The starting design is a nanobody directed at a polyketide cyclase from Desulfobacula sp. Residues are numbered sequentially along each chain, not by an antibody convention.

Target sequence: MILPFDDFLNKKNLYRFNSSFNIDAPLELIWNELINYKKWPDWCKGLQRIEPLDQFDHLQKGNNIRSVWKGALPYTIVVDAVVRDFIQYSFLSFAVTGDLYGEGRCYFLPSRDNTIINFIWNVSPTKLWMKMSSPFARSVFIENHDQIVEQAVTGFTRRIEQKLGFFMLNNLL

Starting nanobody: QVQLQESGGGLVQAGGSLRLSCAVSGITISNAFMYWYRQAPGKQRELVAIITDGGDTNYADSAKGRFTISRDNTKNTVYLQMDNLKPEDTAVYYCNADEEWDFYWGQGTQVTVSS

Predicted starting complex, target first:
Amino acid sequence: MILPFDDFLNKKNLYRFNSSFNIDAPLELIWNELINYKKWPDWCKGLQRIEPLDQFDHLQKGNNIRSVWKGALPYTIVVDAVVRDFIQYSFLSFAVTGDLYGEGRCYFLPSRDNTIINFIWNVSPTKLWMKMSSPFARSVFIENHDQIVEQAVTGFTRRIEQKLGFFMLNNLL
Amino acid sequence: QVQLQESGGGLVQAGGSLRLSCAVSGITISNAFMYWYRQAPGKQRELVAIITDGGDTNYADSAKGRFTISRDNTKNTVYLQMDNLKPEDTAVYYCNADEEWDFYWGQGTQVTVSS
Repeated sequence: MILPFDDFLNKKNLYRFNSSFNIDAPLELIWNELINYKKWPDWCKGLQRIEPLDQFDHLQKGNNIRSVWKGALPYTIVVDAVVRDFIQYSFLSFAVTGDLYGEGRCYFLPSRDNTIINFIWNVSPTKLWMKMSSPFARSVFIENHDQIVEQAVTGFTRRIEQKLGFFMLNNLL
Repeated sequence: QVQLQESGGGLVQAGGSLRLSCAVSGITISNAFMYWYRQAPGKQRELVAIITDGGDTNYADSAKGRFTISRDNTKNTVYLQMDNLKPEDTAVYYCNADEEWDFYWGQGTQVTVSS
């Protein structure tokens, strides 16, 4: 059950993250790697554990996944994500519960030999919501989140480059 | 209730131009990311253009150099200027508004480009 915060607390502990990533690879490769969530531990440093709470092997509408995340700070974040909308090669959205409450959306734009991904992520911490109301606690949360995302994007980009043989192609010009 | 109403579609000859509009009611688009998608017959819906709340734009390869997305926050409206249209641009065009906790799809407007 998603626990609603009152309007006052929600306004103080609401975090909106907007990120845009440019990955030098065709959209279909990026999409196919991304939806294979069981392989995420192979490239995603901050991801400690991921497992389905259902029988699905790849991201798809209705897929319910538990994941455990850790940044540099001495705590973990455990979330359950449910895929809501799923438009192959174009868009996916998900709802999140657990240590975070919220929802996210990914928009995929093919651009010749690269792909632009817009990631919009709106969340409220549920486990530490009272302690996260101060400016210091808010800053710590944002920095830890940004580190986890940066590590994930870096790891994903490296995995995609390996699959494309990107360095060999550049050397063979 | 939030409503996205696309307009400006129609029949046009190859090489022509159309300007699509997406009039939004029920929310303010000033803090929204706005998107144009299209879906050709028998194909999957695909993203064509992005404009952020700060006005930064991005385009799919099929649209780059020919399409221009823009926003007018005072009219709560997003536009897609489509120039040098080709038959392969024939599709239903949808706008999407992504605002804070939710996102919304329009009903679509048909664009048909004859050869």

The nanobody lies across the target's β-strands, using both its framework and its CDR loops. Binder residues Tyr35, Tyr37, Asn96 and Asp98 gather around target Tyr107, and Asp98 also forms a salt bridge with target Arg105. Binder Leu47, Ile50 and Ala60 meet target Leu109, while Asp61 reaches the target loop at Ser111 and Arg112. Every structure and outcome here is computed, with a model's rating of the interface standing in for an experiment.

Each variant is compared with the working design, the best found up to that point.

## Variant 1: position 96

Mutating asparagine 96 to arginine gives a variant that scores far below the starting design. Asn96, in CDR3, hydrogen-bonds to target Tyr107, whereas with Arg96 the model finds no reliable binding arrangement. A long, positive side chain probably fits poorly where a short, neutral one reaches its partner. Asn96 stays.

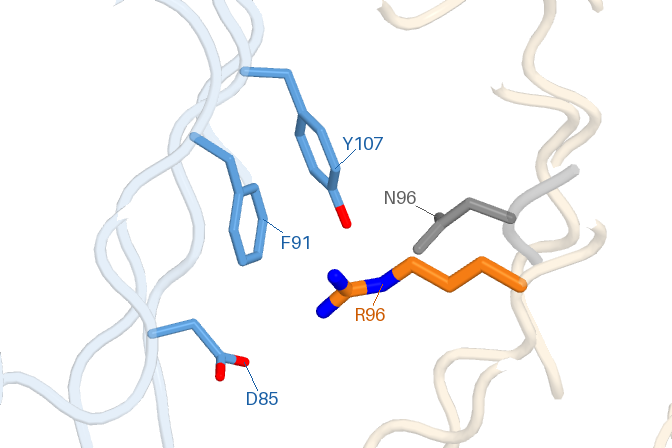
Asparagine 96 to arginine near target Asp85, Phe91 and Tyr107, with the old side chain gray, the new one orange and target residues blue. Only one of the repeated predictions is pictured each time, with dashes for its possible hydrogen bonds; some don't hold up in repeat predictions, and the text doesn't count them.

## Variant 2: position 99

Changing glutamate 99 to glutamine leaves the prediction about level. This CDR3 glutamate has no consistent partner, and glutamine only grazes target Arg105, so the charge seems to matter little. The mutation is not kept.

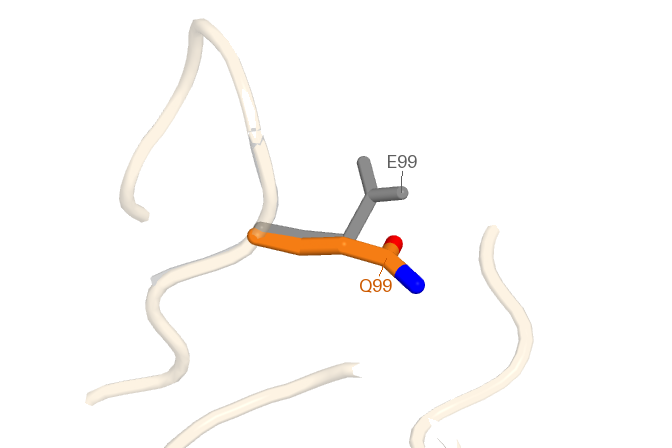
Glutamate 99 to glutamine, with no target residue close enough to be drawn.

## Variant 3: position 103

With phenylalanine 103 changed to valine, predicted binding is essentially unchanged. The CDR3 ring rests against target Asp85, Phe91, Ser93 and Arg105, and valine retains only Phe91 and Arg105. A smaller hydrophobic group apparently suffices but offers no advantage, so Phe103 remains.

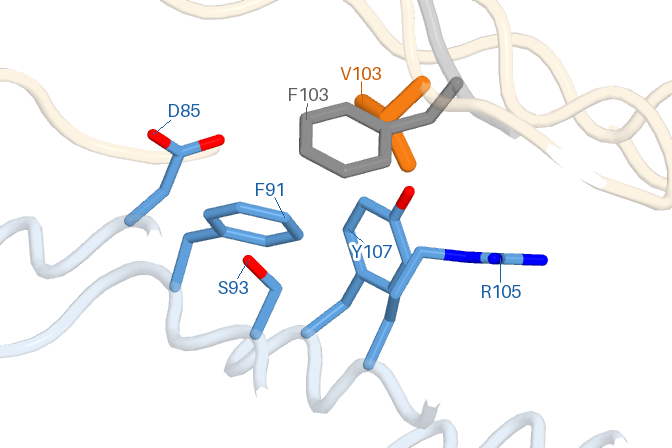
Phenylalanine 103 to valine beside target Asp85, Phe91, Ser93 and Arg105.

## Variant 4: position 98

The mutation of aspartate 98 to tyrosine is far inferior by the score. Asp98, in CDR3, pairs with target Arg105, hydrogen-bonds to Tyr107 and lies against Ile120. The tyrosine variant cannot be placed with confidence, plausibly because a bulky, neutral ring cannot stand in for a compact carboxylate. Asp98 is retained.

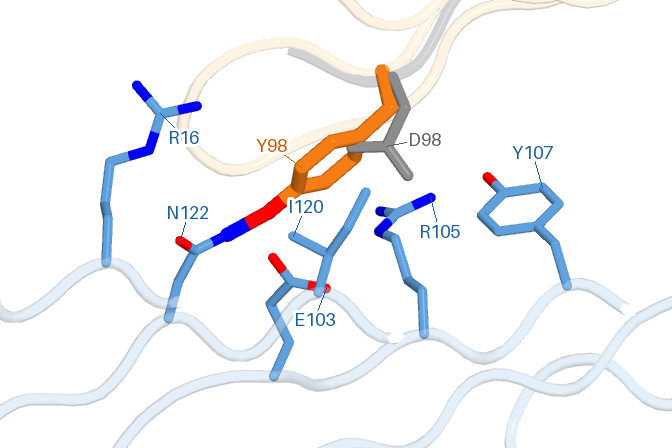
Aspartate 98 to tyrosine among target Arg105, Tyr107 and Ile120.

## Variant 5: position 50

Replacing isoleucine 50 with phenylalanine comes out ahead in the prediction. In CDR2, Ile50 touches only target Leu109, while the ring extends to Ile116 and Asn118 as well. Broader coverage of this largely hydrophobic patch likely outweighs two losses elsewhere: binder Leu47's contact with target Tyr107, and binder Asp61's hydrogen bond to target Ser111. Phe50 enters the working design.

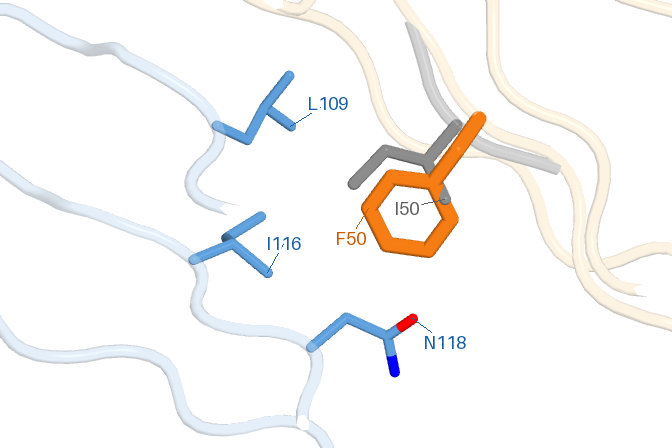
Isoleucine 50 to phenylalanine beside target Leu109, Ile116 and Asn118.

## Variant 6: position 58

Changing asparagine 58 to leucine makes the nanobody much less likely to bind, by the model. Asn58, in CDR2, sits against target Ile116, and the leucine variant has no dependable modelled complex. Leucine would seem a natural neighbor for isoleucine, so this contact does not explain the drop. The mutation is discarded.

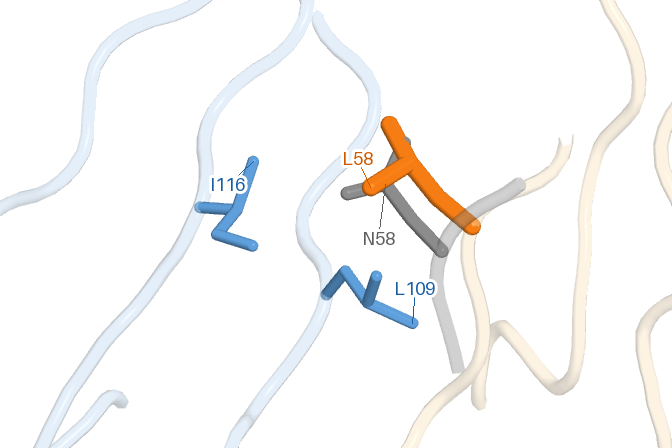
Asparagine 58 to leucine near target Leu109 and Ile116.

## Variant 7: position 103

Predicted binding is much weaker when phenylalanine 103 becomes glutamine. The ring's contacts with target Asp85, Phe91, Ser93 and Arg105 give way to an uncertain placement of the whole nanobody. Since valine is tolerated, the site probably depends more on hydrophobic character than on size. Phe103 stays.

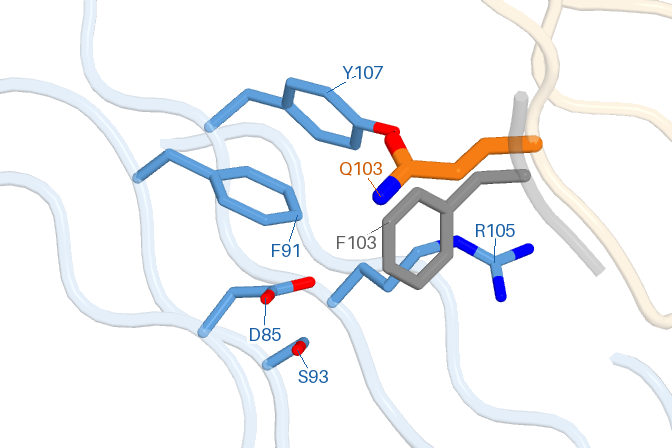
Phenylalanine 103 to glutamine beside target Asp85, Phe91, Ser93 and Arg105.

## Variant 8: positions 99 and 101

Two CDR3 mutations, glutamate 99 to tryptophan and tryptophan 101 to phenylalanine, together score about the same as the working design. Position 99 still has no regular partner. Trp101 at this stage touches only target Leu14, while Phe101 also reaches Phe8, Lys11 and Asn122. More contacts need not mean a better prediction, although the two effects cannot be separated. Neither mutation is kept.

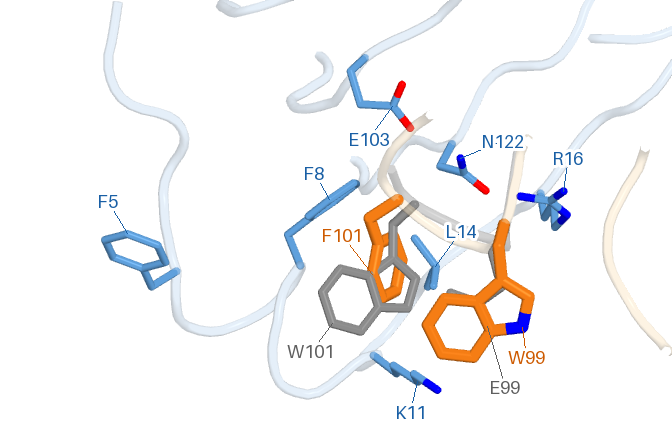
Glutamate 99 to tryptophan and tryptophan 101 to phenylalanine, with target Phe8, Lys11, Leu14 and Asn122.

## Variant 9: position 58

Mutating asparagine 58 to tyrosine is about neutral by the score. Asparagine's contact with target Ile116 is replaced by glancing contacts with Leu109 and Ile116. Size alone therefore cannot explain the leucine result; the position may prefer a polar group, which asparagine and tyrosine share. Asn58 remains.

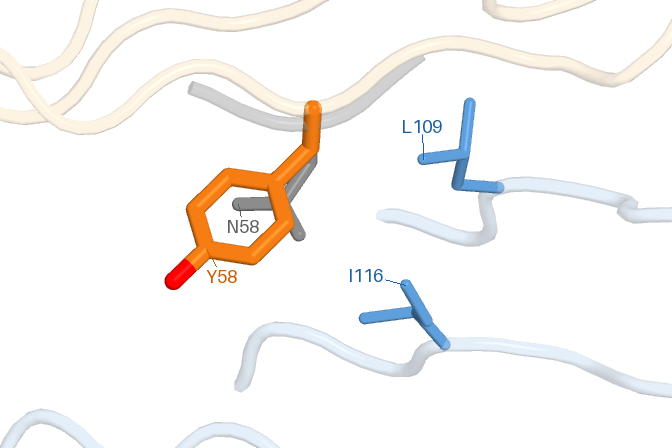
Asparagine 58 to tyrosine near target Leu109 and Ile116.

## Variant 10: position 98

The change from aspartate 98 to glutamine falls far behind in the prediction, and the model settles on no convincing complex. Glutamine could in principle hydrogen-bond to target Tyr107, but it is longer and cannot form the salt bridge with Arg105. Together with the tyrosine result, this suggests a need for negative charge, short reach or both. Asp98 is retained.

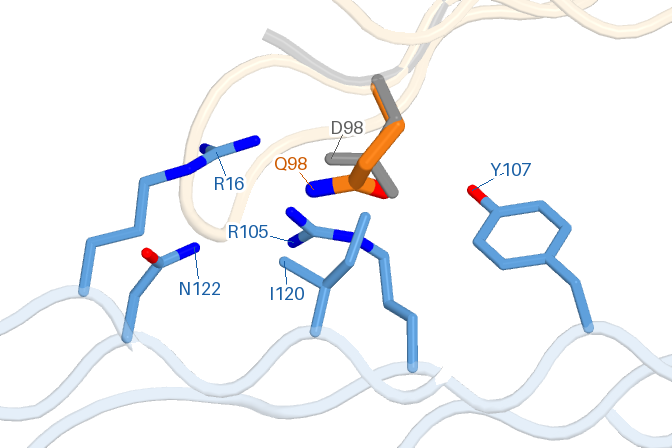
Aspartate 98 to glutamine, laid onto the earlier design's pose, with target Arg105, Tyr107 and Ile120.

## Variant 11: position 101

Mutating tryptophan 101 to aspartate gives stronger predicted binding. The contacts do not explain why: the tryptophan's contact with target Leu14 disappears, and the aspartate lies near the like charge of target Glu103. Binder Gln44 also loses its hydrogen bond to target Gln88, and binder Asp98 no longer packs against target Arg105. Nevertheless, Asp101 joins Phe50 in the working design.

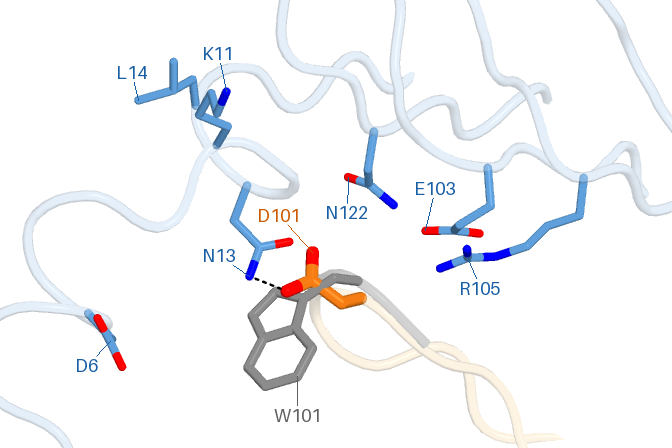
Tryptophan 101 to aspartate near target Lys11, Leu14, Glu103 and Arg105.

## Variant 12: position 35

Replacing tyrosine 35 with tryptophan scores far below the working design. Tyr35, in CDR1, lies against target Tyr107 and now also hydrogen-bonds to Asn118. With Trp35 the predicted arrangement is unreliable, perhaps because the larger ring lacks the hydroxyl and crowds the center of the interface. Tyr35 stays.

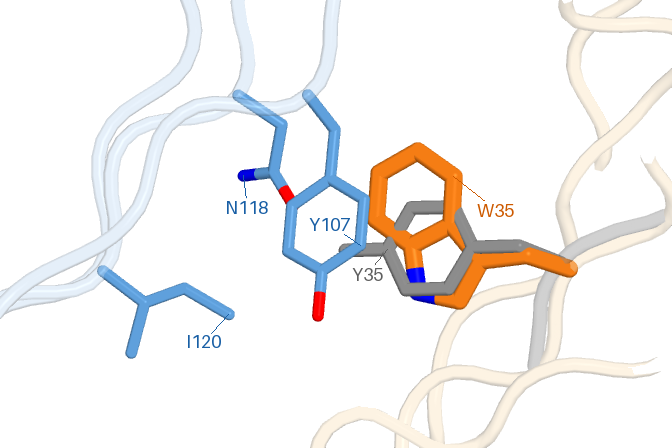
Tyrosine 35 to tryptophan, laid onto the earlier design's pose, with target Tyr107, Asn118 and Ile120.

## Variant 13: position 59

Changing tyrosine 59 to glutamine leaves the nanobody about as likely to bind, by the model. Either side chain at this CDR2 position only brushes target Leu109, suggesting a peripheral role. Contacts appear elsewhere, including a hydrogen bond from binder Gln44 to target Gln88, without shifting the outcome. The mutation is not adopted.

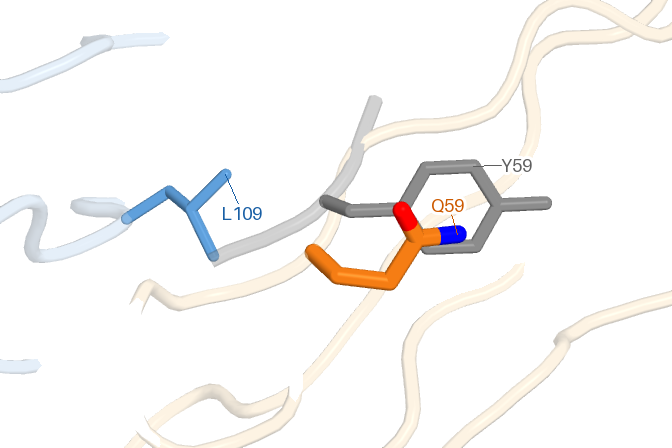
Tyrosine 59 to glutamine near target Leu109.

## Variant 14: positions 33 and 100

The combination of phenylalanine 33 to tyrosine and glutamate 100 to glycine is superior by the score. In CDR1, Tyr33 lies against target Asn18 and Asn118, just as Phe33 does. In CDR3, Gly100 preserves the hydrogen bonds to target Arg105 and Asn122, which need only its backbone.

The new contacts lie elsewhere: binder Tyr37 with target Ser90, binder Phe50 with target Asn118, and binder Asp101 with target Lys12. Glycine may let the loop settle, or the tyrosine hydroxyl may suit its polar neighbors, but neither mutation is tested alone. Both are carried forward.

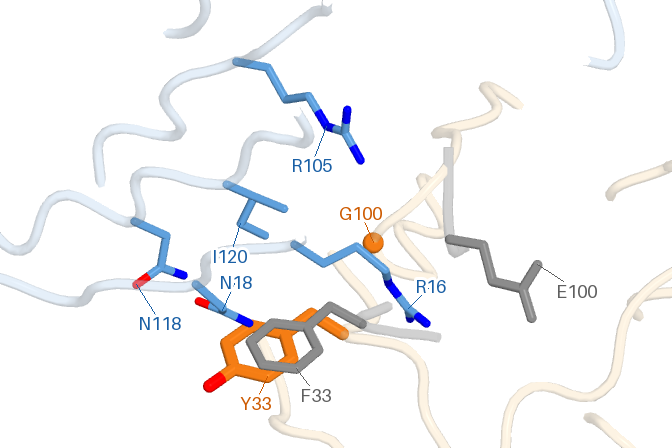
Phenylalanine 33 to tyrosine and glutamate 100 to glycine, with target Asn18, Arg105 and Asn118.

## Variant 15: position 50

With phenylalanine 50 changed to histidine, predicted binding is weaker. Phenylalanine's firm contacts with target Leu109, Ile116 and Asn118 become marginal, probably because the smaller, more polar ring covers the patch poorly. Binder Tyr37 also loses its packing against target Ser90, and binder Asp101 and Asp102 lose their contact and salt bridge, respectively, with target Lys12. Phe50 remains.

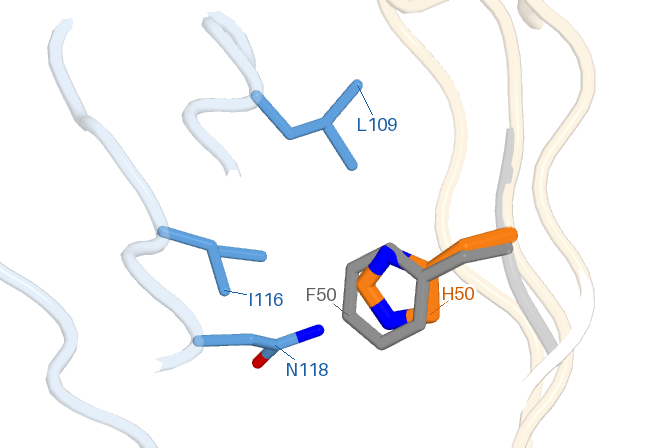
Phenylalanine 50 to histidine beside target Leu109, Ile116 and Asn118.

## Variant 16: positions 35 and 50

Mutating tyrosine 35 to arginine together with phenylalanine 50 to threonine comes out far behind in the prediction. Arg35 keeps the contact with target Tyr107 and the hydrogen bond to Asn118, but Thr50 has no lasting hold on the target. Binder Tyr33 loses target Asn18, and binder Tyr37 loses both target Tyr107 and its hydrogen bond to the Ser90 backbone. Uncovering the Leu109 patch is a plausible cause, though the arginine may contribute. Neither mutation is kept.

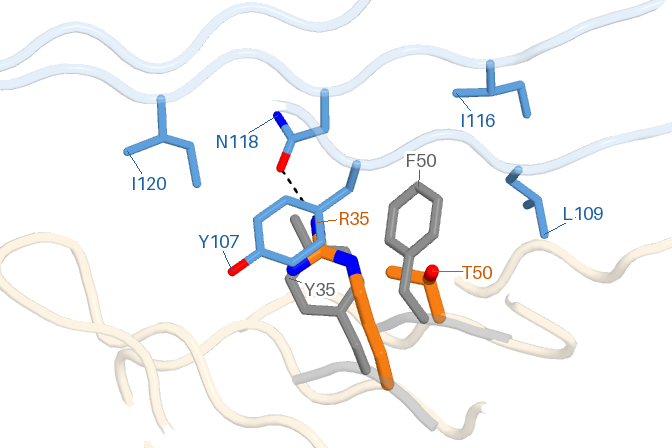
Tyrosine 35 to arginine and phenylalanine 50 to threonine, with target Tyr107, Leu109, Ile116 and Asn118.

## The resulting design

The best design overall is variant 14, carrying Tyr33, Phe50, Gly100 and Asp101. It scores far above the starting design, and its interface is predicted with confidence.

Final nanobody: QVQLQESGGGLVQAGGSLRLSCAVSGITISNAYMYWYRQAPGKQRELVAFITDGGDTNYADSAKGRFTISRDNTKNTVYLQMDNLKPEDTAVYYCNADEGDDFYWGQGTQVTVSS

In this complex, binder Asp101 forms a salt bridge with target Arg16, and binder Asp102 forms one with target Lys12. These pairings may help explain why an acid suits position 101, although the Arg16 bridge is not seen when that mutation is first made.

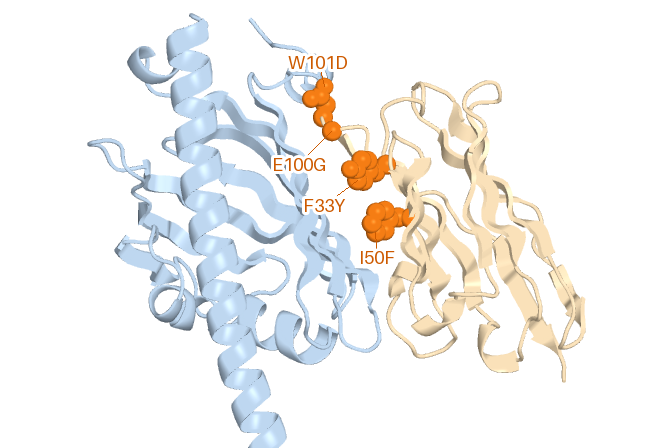
The whole final complex, with the target pale blue, the binder pale orange and the side chains that differ from the start as orange spheres.

## What this target wants from a binder

The predictions favor a close-fitting polar center around target Arg105 and Tyr107. On the binder, this means a short acid at 98, asparagine at 96, and tyrosine at 35, which also reaches target Asn118. Hydrophobic groups flank that center: phenylalanine at 50 covers target Leu109 and Ile116, and phenylalanine or valine at 103 meets target Phe91. Framework residues Tyr37, Arg45, Leu47 and Asp61 support the modelled interface, though none is varied here.

Near the target's basic Lys12 and Arg16, the model prefers aspartate to tryptophan at binder position 101, and it favors Tyr33 and Gly100 as a pair. Binder positions 59 and 99 appear tolerant. The predictions argue against the larger side chains tried at 35, 96 and 98, loss of the charge at 98, smaller polar residues at 50, glutamine at 103 and leucine at 58.